# Reading a nanobody interface with a HicA toxin

The target is a bacterial addiction module toxin of the HicA family.

Target sequence: MSQRLPALNAREVERALAALGFEFHHQEGSHAVYKRAMDGKRIVVAKHGARSIPRGTLRAIIRQTGAPVEEFIANAR

Starting nanobody, numbered sequentially along the chain: QVQLVESGGGLVQAGGSLRLSCAASGFTVSSNNMRWYRQAPGKEREWVAAILAKDGSTYYADSVKGRFTISRDNAKNTVYLQMNSLKPEDTAVYYCNVIIILSPRRSKGYWGQGTQVTVSA

Predicted structure:
Amino acid sequence: MSQRLPALNAREVERALAALGFEFHHQEGSHAVYKRAMDGKRIVVAKHGARSIPRGTLRAIIRQTGAPVEEFIANAR
Amino acid sequence: QVQLVESGGGLVQAGGSLRLSCAASGFTVSSNNMRWYRQAPGKEREWVAAILAKDGSTYYADSVKGRFTISRDNAKNTVYLQMNSLKPEDTAVYYCNVIIILSPRRSKGYWGQGTQVTVSA
Repeated sequence: MSQRLPALNAREVERALAALGFEFHHQEGSHAVYKRAMDGKRIVVAKHGARSIPRGTLRAIIRQTGAPVEEFIANAR
Repeated sequence: QVQLVESGGGLVQAGGSLRLSCAASGFTVSSNNMRWYRQAPGKEREWVAAILAKDGSTYYADSVKGRFTISRDNAKNTVYLQMNSLKPEDTAVYYCNVIIILSPRRSKGYWGQGTQVTVSA
């Protein structure tokens, strides 16, 4: 059974990305680009104030990190 | 100076067990999230297990759940990976990892040199 994703905003996602080795690379308008040196992976996070990130987008971000959903969420809090 | 030194790898028959160790210096394992990764020939380095600083909770890749256990000994500043029911597909170099978070946007990753695990059929 798939685990339900909680609502996470851009700040919470950024915290989890840092905990997984991604570093902020640059800002393109409302989009922040993060890169991880270990494997060269690139993740883009659209920032819309305090609004939560759409669940489909969040699921894609988590998949790109290679970490299980539960660890990602634990690092976001 | 941050340093991670893995040990405990070796050759083992399928179904066997190994315990890997990661001795850390320059930081406290209890204050940082600790992880194991592995890399098989021709494949990307993949995440295997994590133990989180804040509550000691543990997380595992689906391929190793129920077979591998990550733990830490805070007095020895060491992290372990107990690997049971080993399969040939577990053959890889295993790496210990820490990511030290400097700010919400900045982190620095450190890796050991790795220890080889080879599982024969």

All structures and outcomes here are computed predictions rather than measurements, and real binding may differ.

## The binder's loops and the target's helices

Problem: Should we expect R35G+L52A to leave binding intact, or change it?

Solution: Change it, much for the worse, the prediction says. In the binder's CDR1, Arg35 forms a salt bridge with target Glu71 and a hydrogen bond to the target's Ala19 backbone, while Leu52 in CDR2 only grazes the surface. The variant finds no reliable pose. Glycine cannot link two helices as arginine does, a plausible cause, though the mutations are not tested separately.

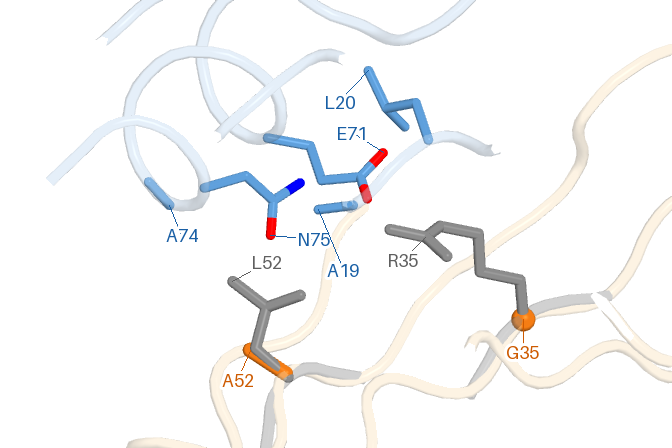
R35G+L52A overlaid on the earlier pose, with old side chains gray, new ones orange, and target residues, including Ala19 and Glu71, blue. Each close-up shows one of several predicted models, with close polar atoms joined by dashes; the text counts only contacts that most of the models share.

Problem: Frankly, is L52K+S107T bad news for binding?

Solution: Yes, predicted binding suffers badly. The binder's Ser107, in CDR3, hydrogen-bonds to the target's Ala18 backbone and, through its own backbone, to target Glu23. Threonine may crowd that spot, while lysine adds charge to CDR2, but no dependable complex emerges to show which matters.

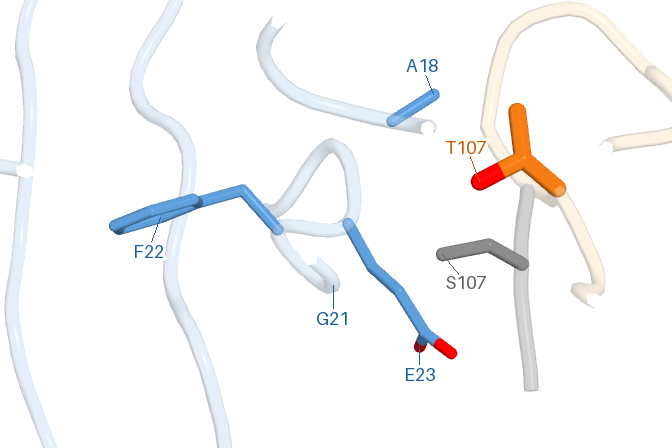
S107T near target Ala18, Gly21, Phe22 and Glu23.

Problem: In your view, does K54M+I101Y make the binder stick better?

Solution: No, modelled binding is worse. Methionine cannot reproduce the hydrogen bond from CDR2's Lys54 to the target's Ala74 backbone. In CDR3, Ile101 rests on target Ala18 and Ala19, where tyrosine may be too bulky. The variant's placement is uncertain, so both explanations are inferences.

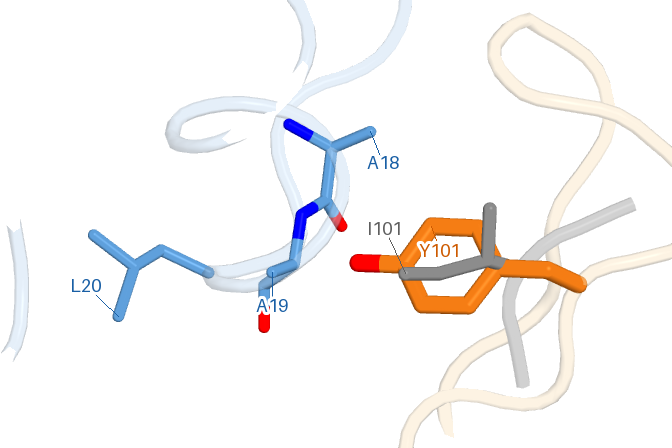
I101Y overlaid on the earlier pose, beside target Ala18, Ala19 and Leu20.

Problem: Is the N33S+S107D variant predicted to be the better binder?

Solution: No, far worse, and without a trustworthy pose. Asn33 in CDR1 hydrogen-bonds to target Asn75, which the shorter serine may not reach. Aspartate at binder position 107 replaces a hydrogen-bond donor with a negative charge, probably unwelcome beside the target's Ala18 carbonyl and Glu23.

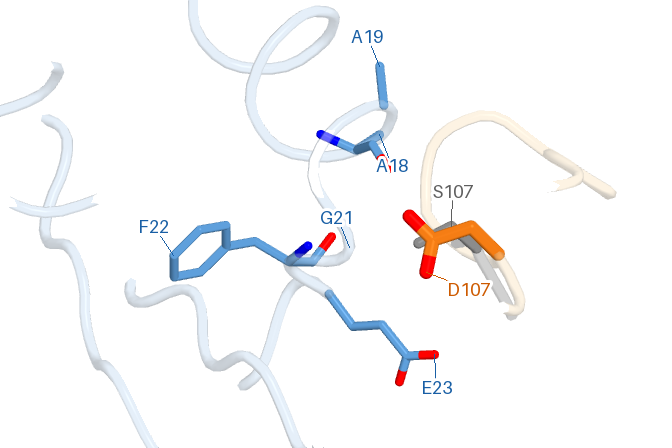
S107D with target Ala18, Phe22 and Glu23.

Problem: Would K54L+I101H compromise the binder's hold?

Solution: Yes, the computed hold weakens greatly, and no clear binding arrangement remains. Leucine cannot donate the binder's Lys54 hydrogen bond, and histidine offers a polar ring to the methyl groups of target Ala18 and Ala19. The same two positions change as in round 3, so their effects stay entangled.

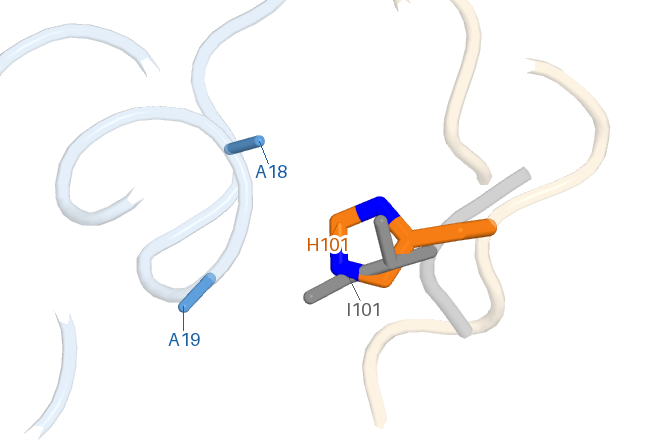
I101H overlaid on the earlier pose, against target Ala18 and Ala19.

Problem: Does A50F+K54F disrupt association with the target?

Solution: Yes, predicted association is severely disrupted. The binder's small Ala50, in CDR2, already touches target Glu71, so a phenyl ring may have nowhere to go. The second phenylalanine gives up the hydrogen bond to target Ala74. Neither ring can be placed with confidence.

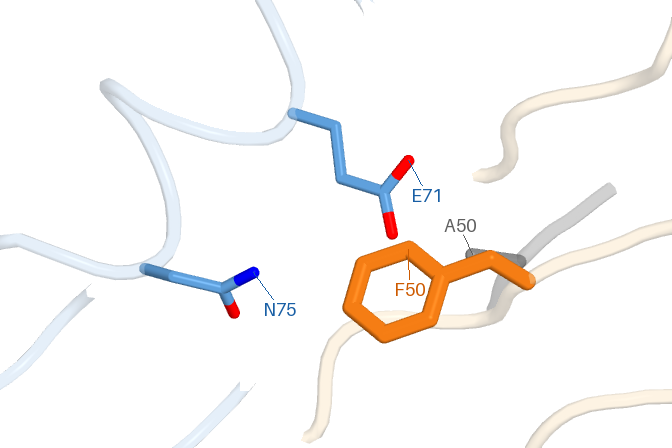
A50F facing target Glu71 and Asn75.

## CDR3 and the edge of the target's strand

Problem: Should we expect I101Y+R105Y to preserve binding, or alter it?

Solution: Alter it, with a large predicted loss and no settled pose. Arg105 in CDR3 forms a salt bridge with target Glu14 and pairs backbone to backbone with target Phe24. Tyrosine lacks that charge. The drop exceeds that of round 3, which also includes I101Y, hinting that the arginine matters.

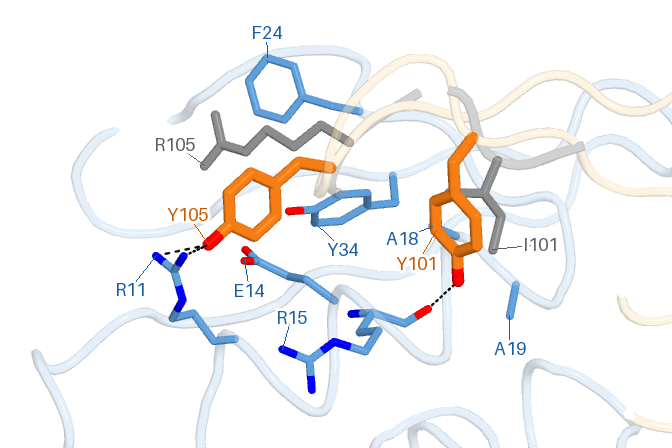
I101Y+R105Y among target Glu14, Ala18, Ala19 and Phe24.

Problem: Plainly put, is N32G+S107G bad news for binding?

Solution: No, good news: predicted binding rises, and this variant replaces the starting design as the current lead. Binder Gly107 trades serine's hydrogen bonds for a backbone-to-backbone bond with target Phe22, perhaps because having no side chain lets the chains approach closely.

Elsewhere, binder Asn33 switches its hydrogen bond from target Asn75 to the Ala19 backbone, which binder Arg35 releases. The binder's Leu52 settles against target Asn75, and its Arg105 gains a hydrogen bond to target Tyr34. Position 32 in CDR1 makes no lasting contact before or after, but could contribute through loop shape.

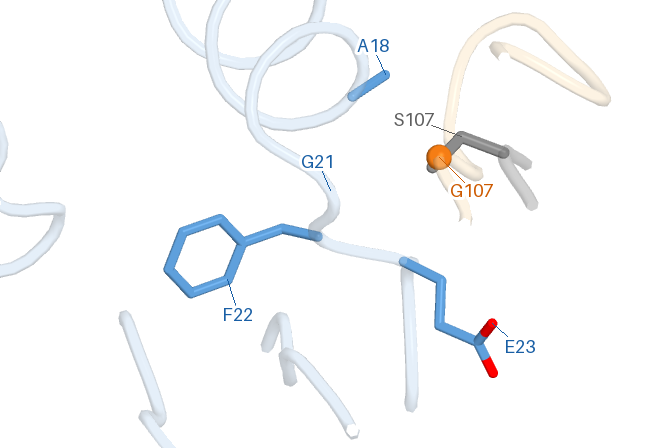
S107G alongside target Ala18, Gly21, Phe22 and Glu23.

Problem: What do you think, does I101V+R106H make the binder stick better?

Solution: No, modelled binding stays roughly where it was, and the current lead is kept. In CDR3, Val101 touches target Ala18 and Ala19, where the lead's isoleucine touches Ala19. Binder His106 lies against target Glu23 as arginine does. Both replacements seem to preserve the packing.

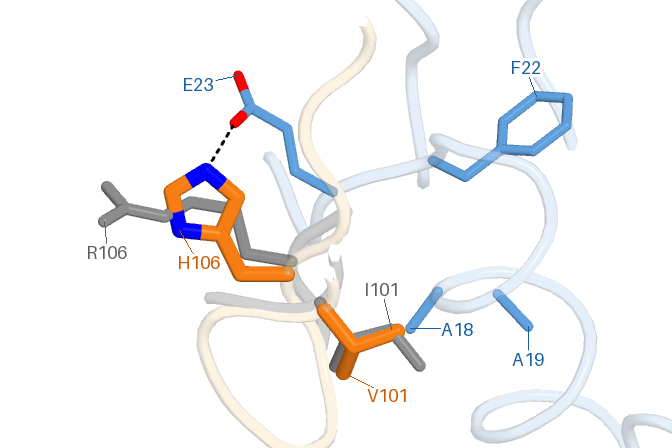
I101V+R106H with target Ala18, Ala19, Phe22 and Glu23.

Problem: Is the I99L variant predicted to bind better?

Solution: No, it is predicted to be far worse. Ile99 in CDR3 fits against target Ala19, Leu20 and Gly21, where a helix ends, and with leucine no convincing complex forms. The two side chains are equal in size and similarly hydrophobic, so the position of the branch probably matters.

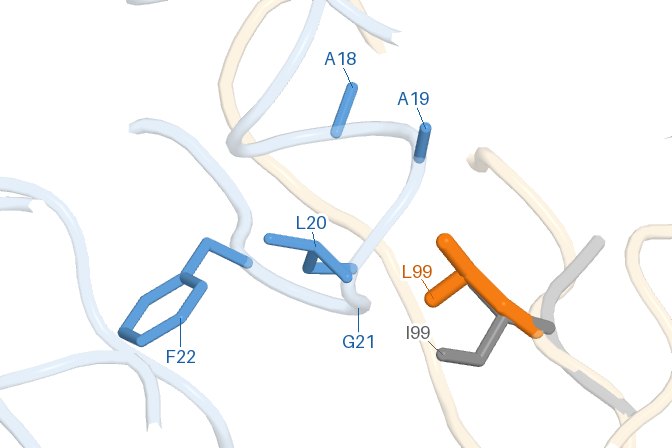
I99L overlaid on the earlier pose, by target Ala19, Leu20 and Gly21.

## The CDR2 and CDR3 sides of the site

Problem: Would Y59F+S103G be likely to loosen the binder's hold?

Solution: Unlikely; the hold is predicted to tighten, and this becomes the current lead. In CDR2, Phe59 covers target Glu70, Glu71 and Ala74 just as tyrosine does, so the hydroxyl appears dispensable. Position 103 in CDR3 only brushes target Ala18 either way. Binder Asn97 and Ile99 gain contact with target Met38, possibly through a loop adjustment, but neither mutation can claim the gain alone.

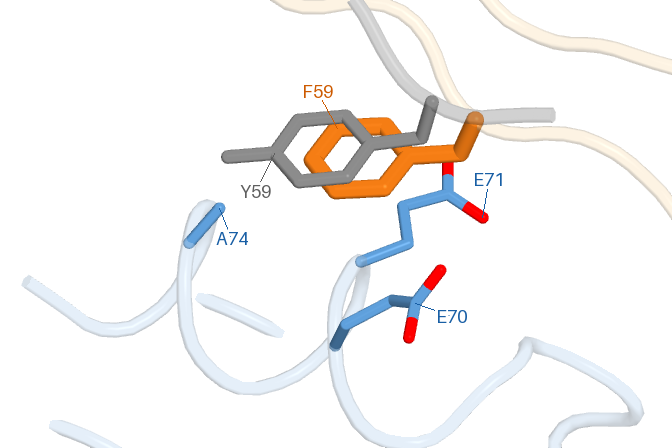
Y59F against target Glu70, Glu71 and Ala74.

Problem: Does R106N+G107R disrupt the binder's association?

Solution: Yes, computed association falls steeply, leaving the pose unresolved. In the current lead, Arg106 forms a salt bridge with target Glu23, which asparagine cannot make. Arginine one position along does not compensate, perhaps because it crowds the spot where binder Gly107 meets the target's Phe22 backbone.

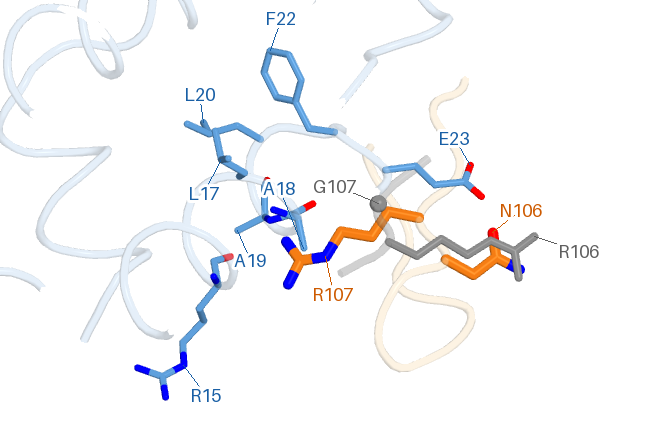
R106N+G107R overlaid on the earlier pose, near target Ala18, Phe22 and Glu23.

Problem: Should L52K+G107S leave binding intact, or change it?

Solution: Change it, and the predicted loss is large. Binder Ser107 returns to the target's Ala18 backbone, giving up the bond with Phe22. Binder Lys52 merely skims target Ala74 and Asn75, where leucine rests on Asn75. The binder's Lys54 also loses its hydrogen bonds to the target's Ala74 and Arg77 backbones, and its Arg106 stops packing against target Glu23. Both loops appear less well seated.

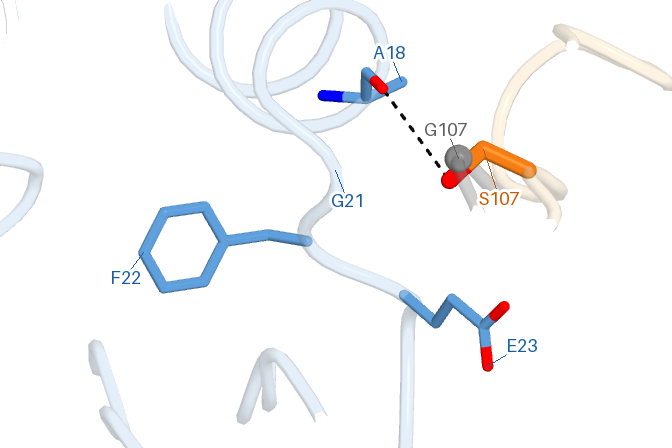
G107S beside target Ala18, Phe22 and Glu23.

Problem: Honestly, is I99W bad news for binding?

Solution: Yes, expected binding suffers greatly. Binder Ile99 now touches target Met38 as well as Ala19, Leu20 and Gly21, whereas the tryptophan variant has no credible pose. Together with I99L, this suggests a site that needs a particular shape, beyond hydrophobicity alone.

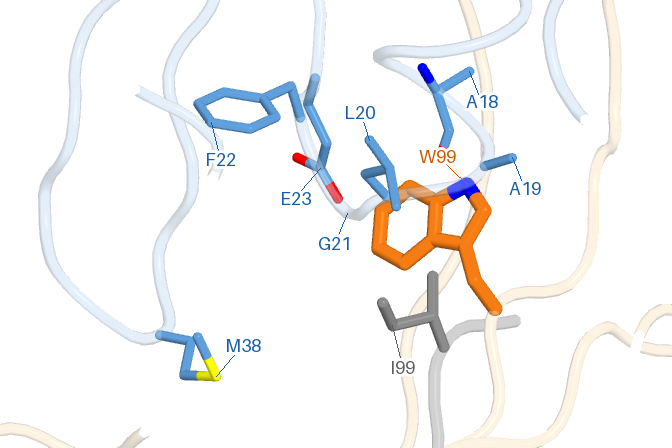
I99W amid target Ala19, Leu20, Gly21 and Met38.

Problem: Would you say L52N+R105W makes the binder stick better?

Solution: No, predicted binding is much worse. Binder Trp105 lies against target Arg11 and Glu14, but loses arginine's salt bridge to Glu14 and its hydrogen bonds with target Phe24 and Tyr34. Binder Asn52 hardly reaches target Asn75. The binder's Lys54, Arg106 and Gly107 also lose contacts with target Ala74, Glu23 and Phe22, respectively. Aromatic packing seems a poor exchange for this polar network, though L52N may share the blame.

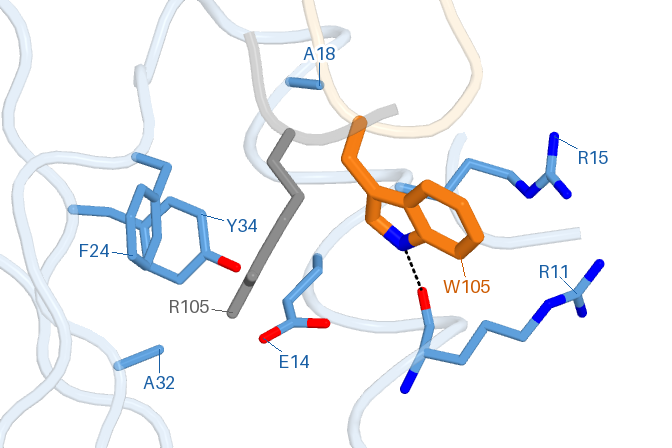
R105W near target Arg11, Glu14, Phe24 and Tyr34.

Problem: Is F59R+G107N predicted to give the better binder?

Solution: No, a far worse one, with no well-defined pose. Arginine might seem suited to target Glu70 and Glu71, but binder Phe59 offers them a flat packing surface that a flexible, charged chain may not replace. Asparagine also puts a side chain back at binder position 107, which could explain the loss by itself.

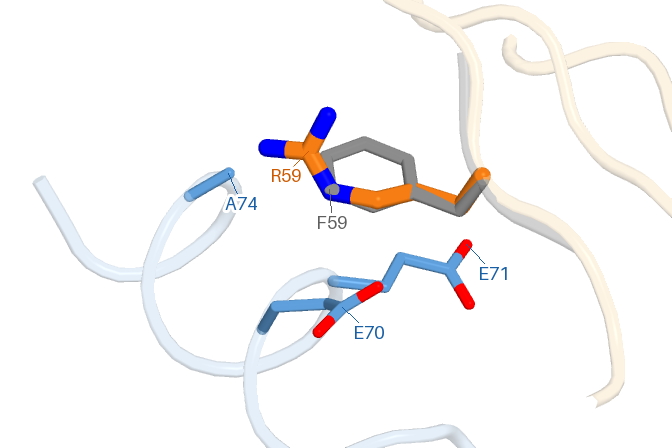
F59R overlaid on the earlier pose, facing target Glu70, Glu71 and Ala74.

Problem: Would I101R+R106F compromise the hold on the target?

Solution: Yes, the modelled hold weakens sharply. Binder position 101 brings a long, charged side chain to the nonpolar target Ala19, while phenylalanine at 106 forfeits the salt bridge with target Glu23. Either could hurt, and the complex is too uncertain to show new contacts.

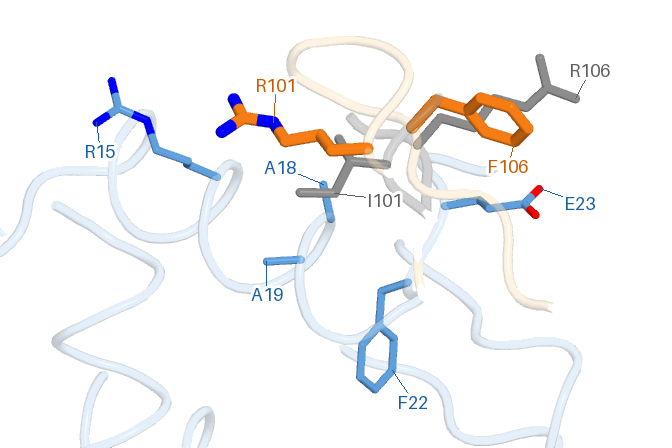
I101R+R106F with target Arg15, Ala19 and Glu23.

## The target's Met38 loop and C-terminus

Problem: Does N97V disrupt association with the target?

Solution: No, predicted association is promoted, and the variant becomes the current lead. At the base of CDR3, residue 97 touches target Met38 both before and after, while binder Ile99 loses its own contact with that methionine. This mutation comes alone and so earns the credit: nonpolar valine probably suits methionine better than a polar amide does.

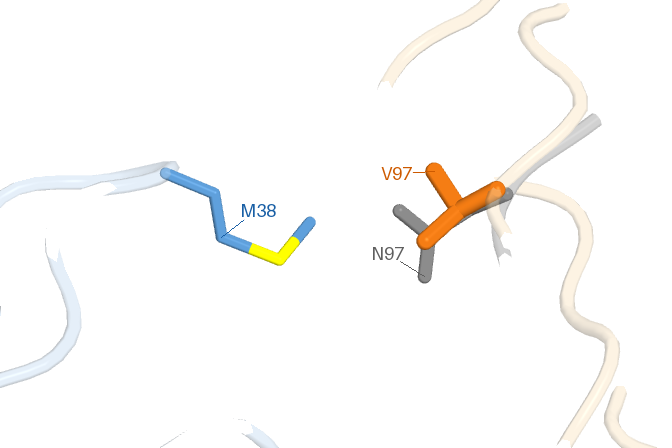
N97V beside target Met38.

Problem: Should we expect K54R to leave binding intact, or change it?

Solution: Leave it intact: predicted binding is about the same, so the current lead keeps lysine. Arginine at this CDR2 position makes the same hydrogen bonds to the backbones of target Ala74 and Arg77. Either long, positively charged donor seems to serve.

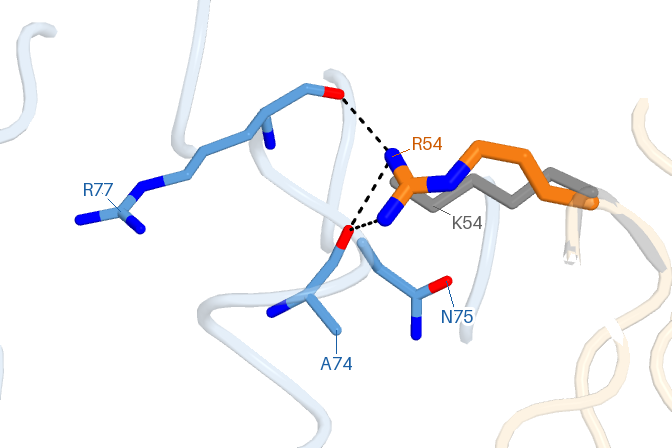
K54R near target Ala74, Asn75 and Arg77.

## The whole interface

The best design comes from round 18 and carries N32G+Y59F+N97V+S103G+S107G. It is predicted to bind far better than the starting nanobody, with a confidently modelled interface.

Final sequence: QVQLVESGGGLVQAGGSLRLSCAASGFTVSSGNMRWYRQAPGKEREWVAAILAKDGSTFYADSVKGRFTISRDNAKNTVYLQMNSLKPEDTAVYYCVVIIILGPRRGKGYWGQGTQVTVSA

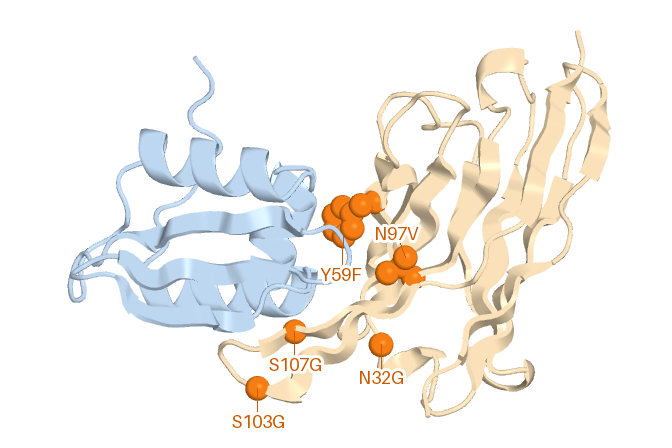
The final complex, with the target pale blue, the binder pale orange and the side chains that differ from the start as orange spheres.

What does this target want from a binder? Along its strand edge, the predictions favor a closely fitting CDR3. Binder Arg105 engages target Glu14, Phe24 and Tyr34, and binder Gly107 pairs with the target's Phe22 backbone. Between them, Arg106 meets target Glu23, although histidine is tolerated there in an earlier lead.

On the nonpolar patch from target Ala18 to Gly21, and at target Met38, they favor compact, beta-branched binder side chains: isoleucine at 99, isoleucine or valine at 101, and valine at 97.

Toward the target's C-terminus, the favored binder keeps Arg35 for its salt bridge, a small Ala50, Leu52 and Phe59 for packing, and lysine or arginine at 54 for hydrogen bonds to the target backbone. Its Asn33 bonds to target Ala19, and its framework Trp47 and Trp111 rest on target Pro68 and Met38.

The predictions argue against reshaping binder Ile99, adding bulk at 50, 101 or 107, making 52 polar, or removing the charged donors at 35, 54 and 105. The warning about Ile99 rests on single mutations; the others come from pairs and are less certain.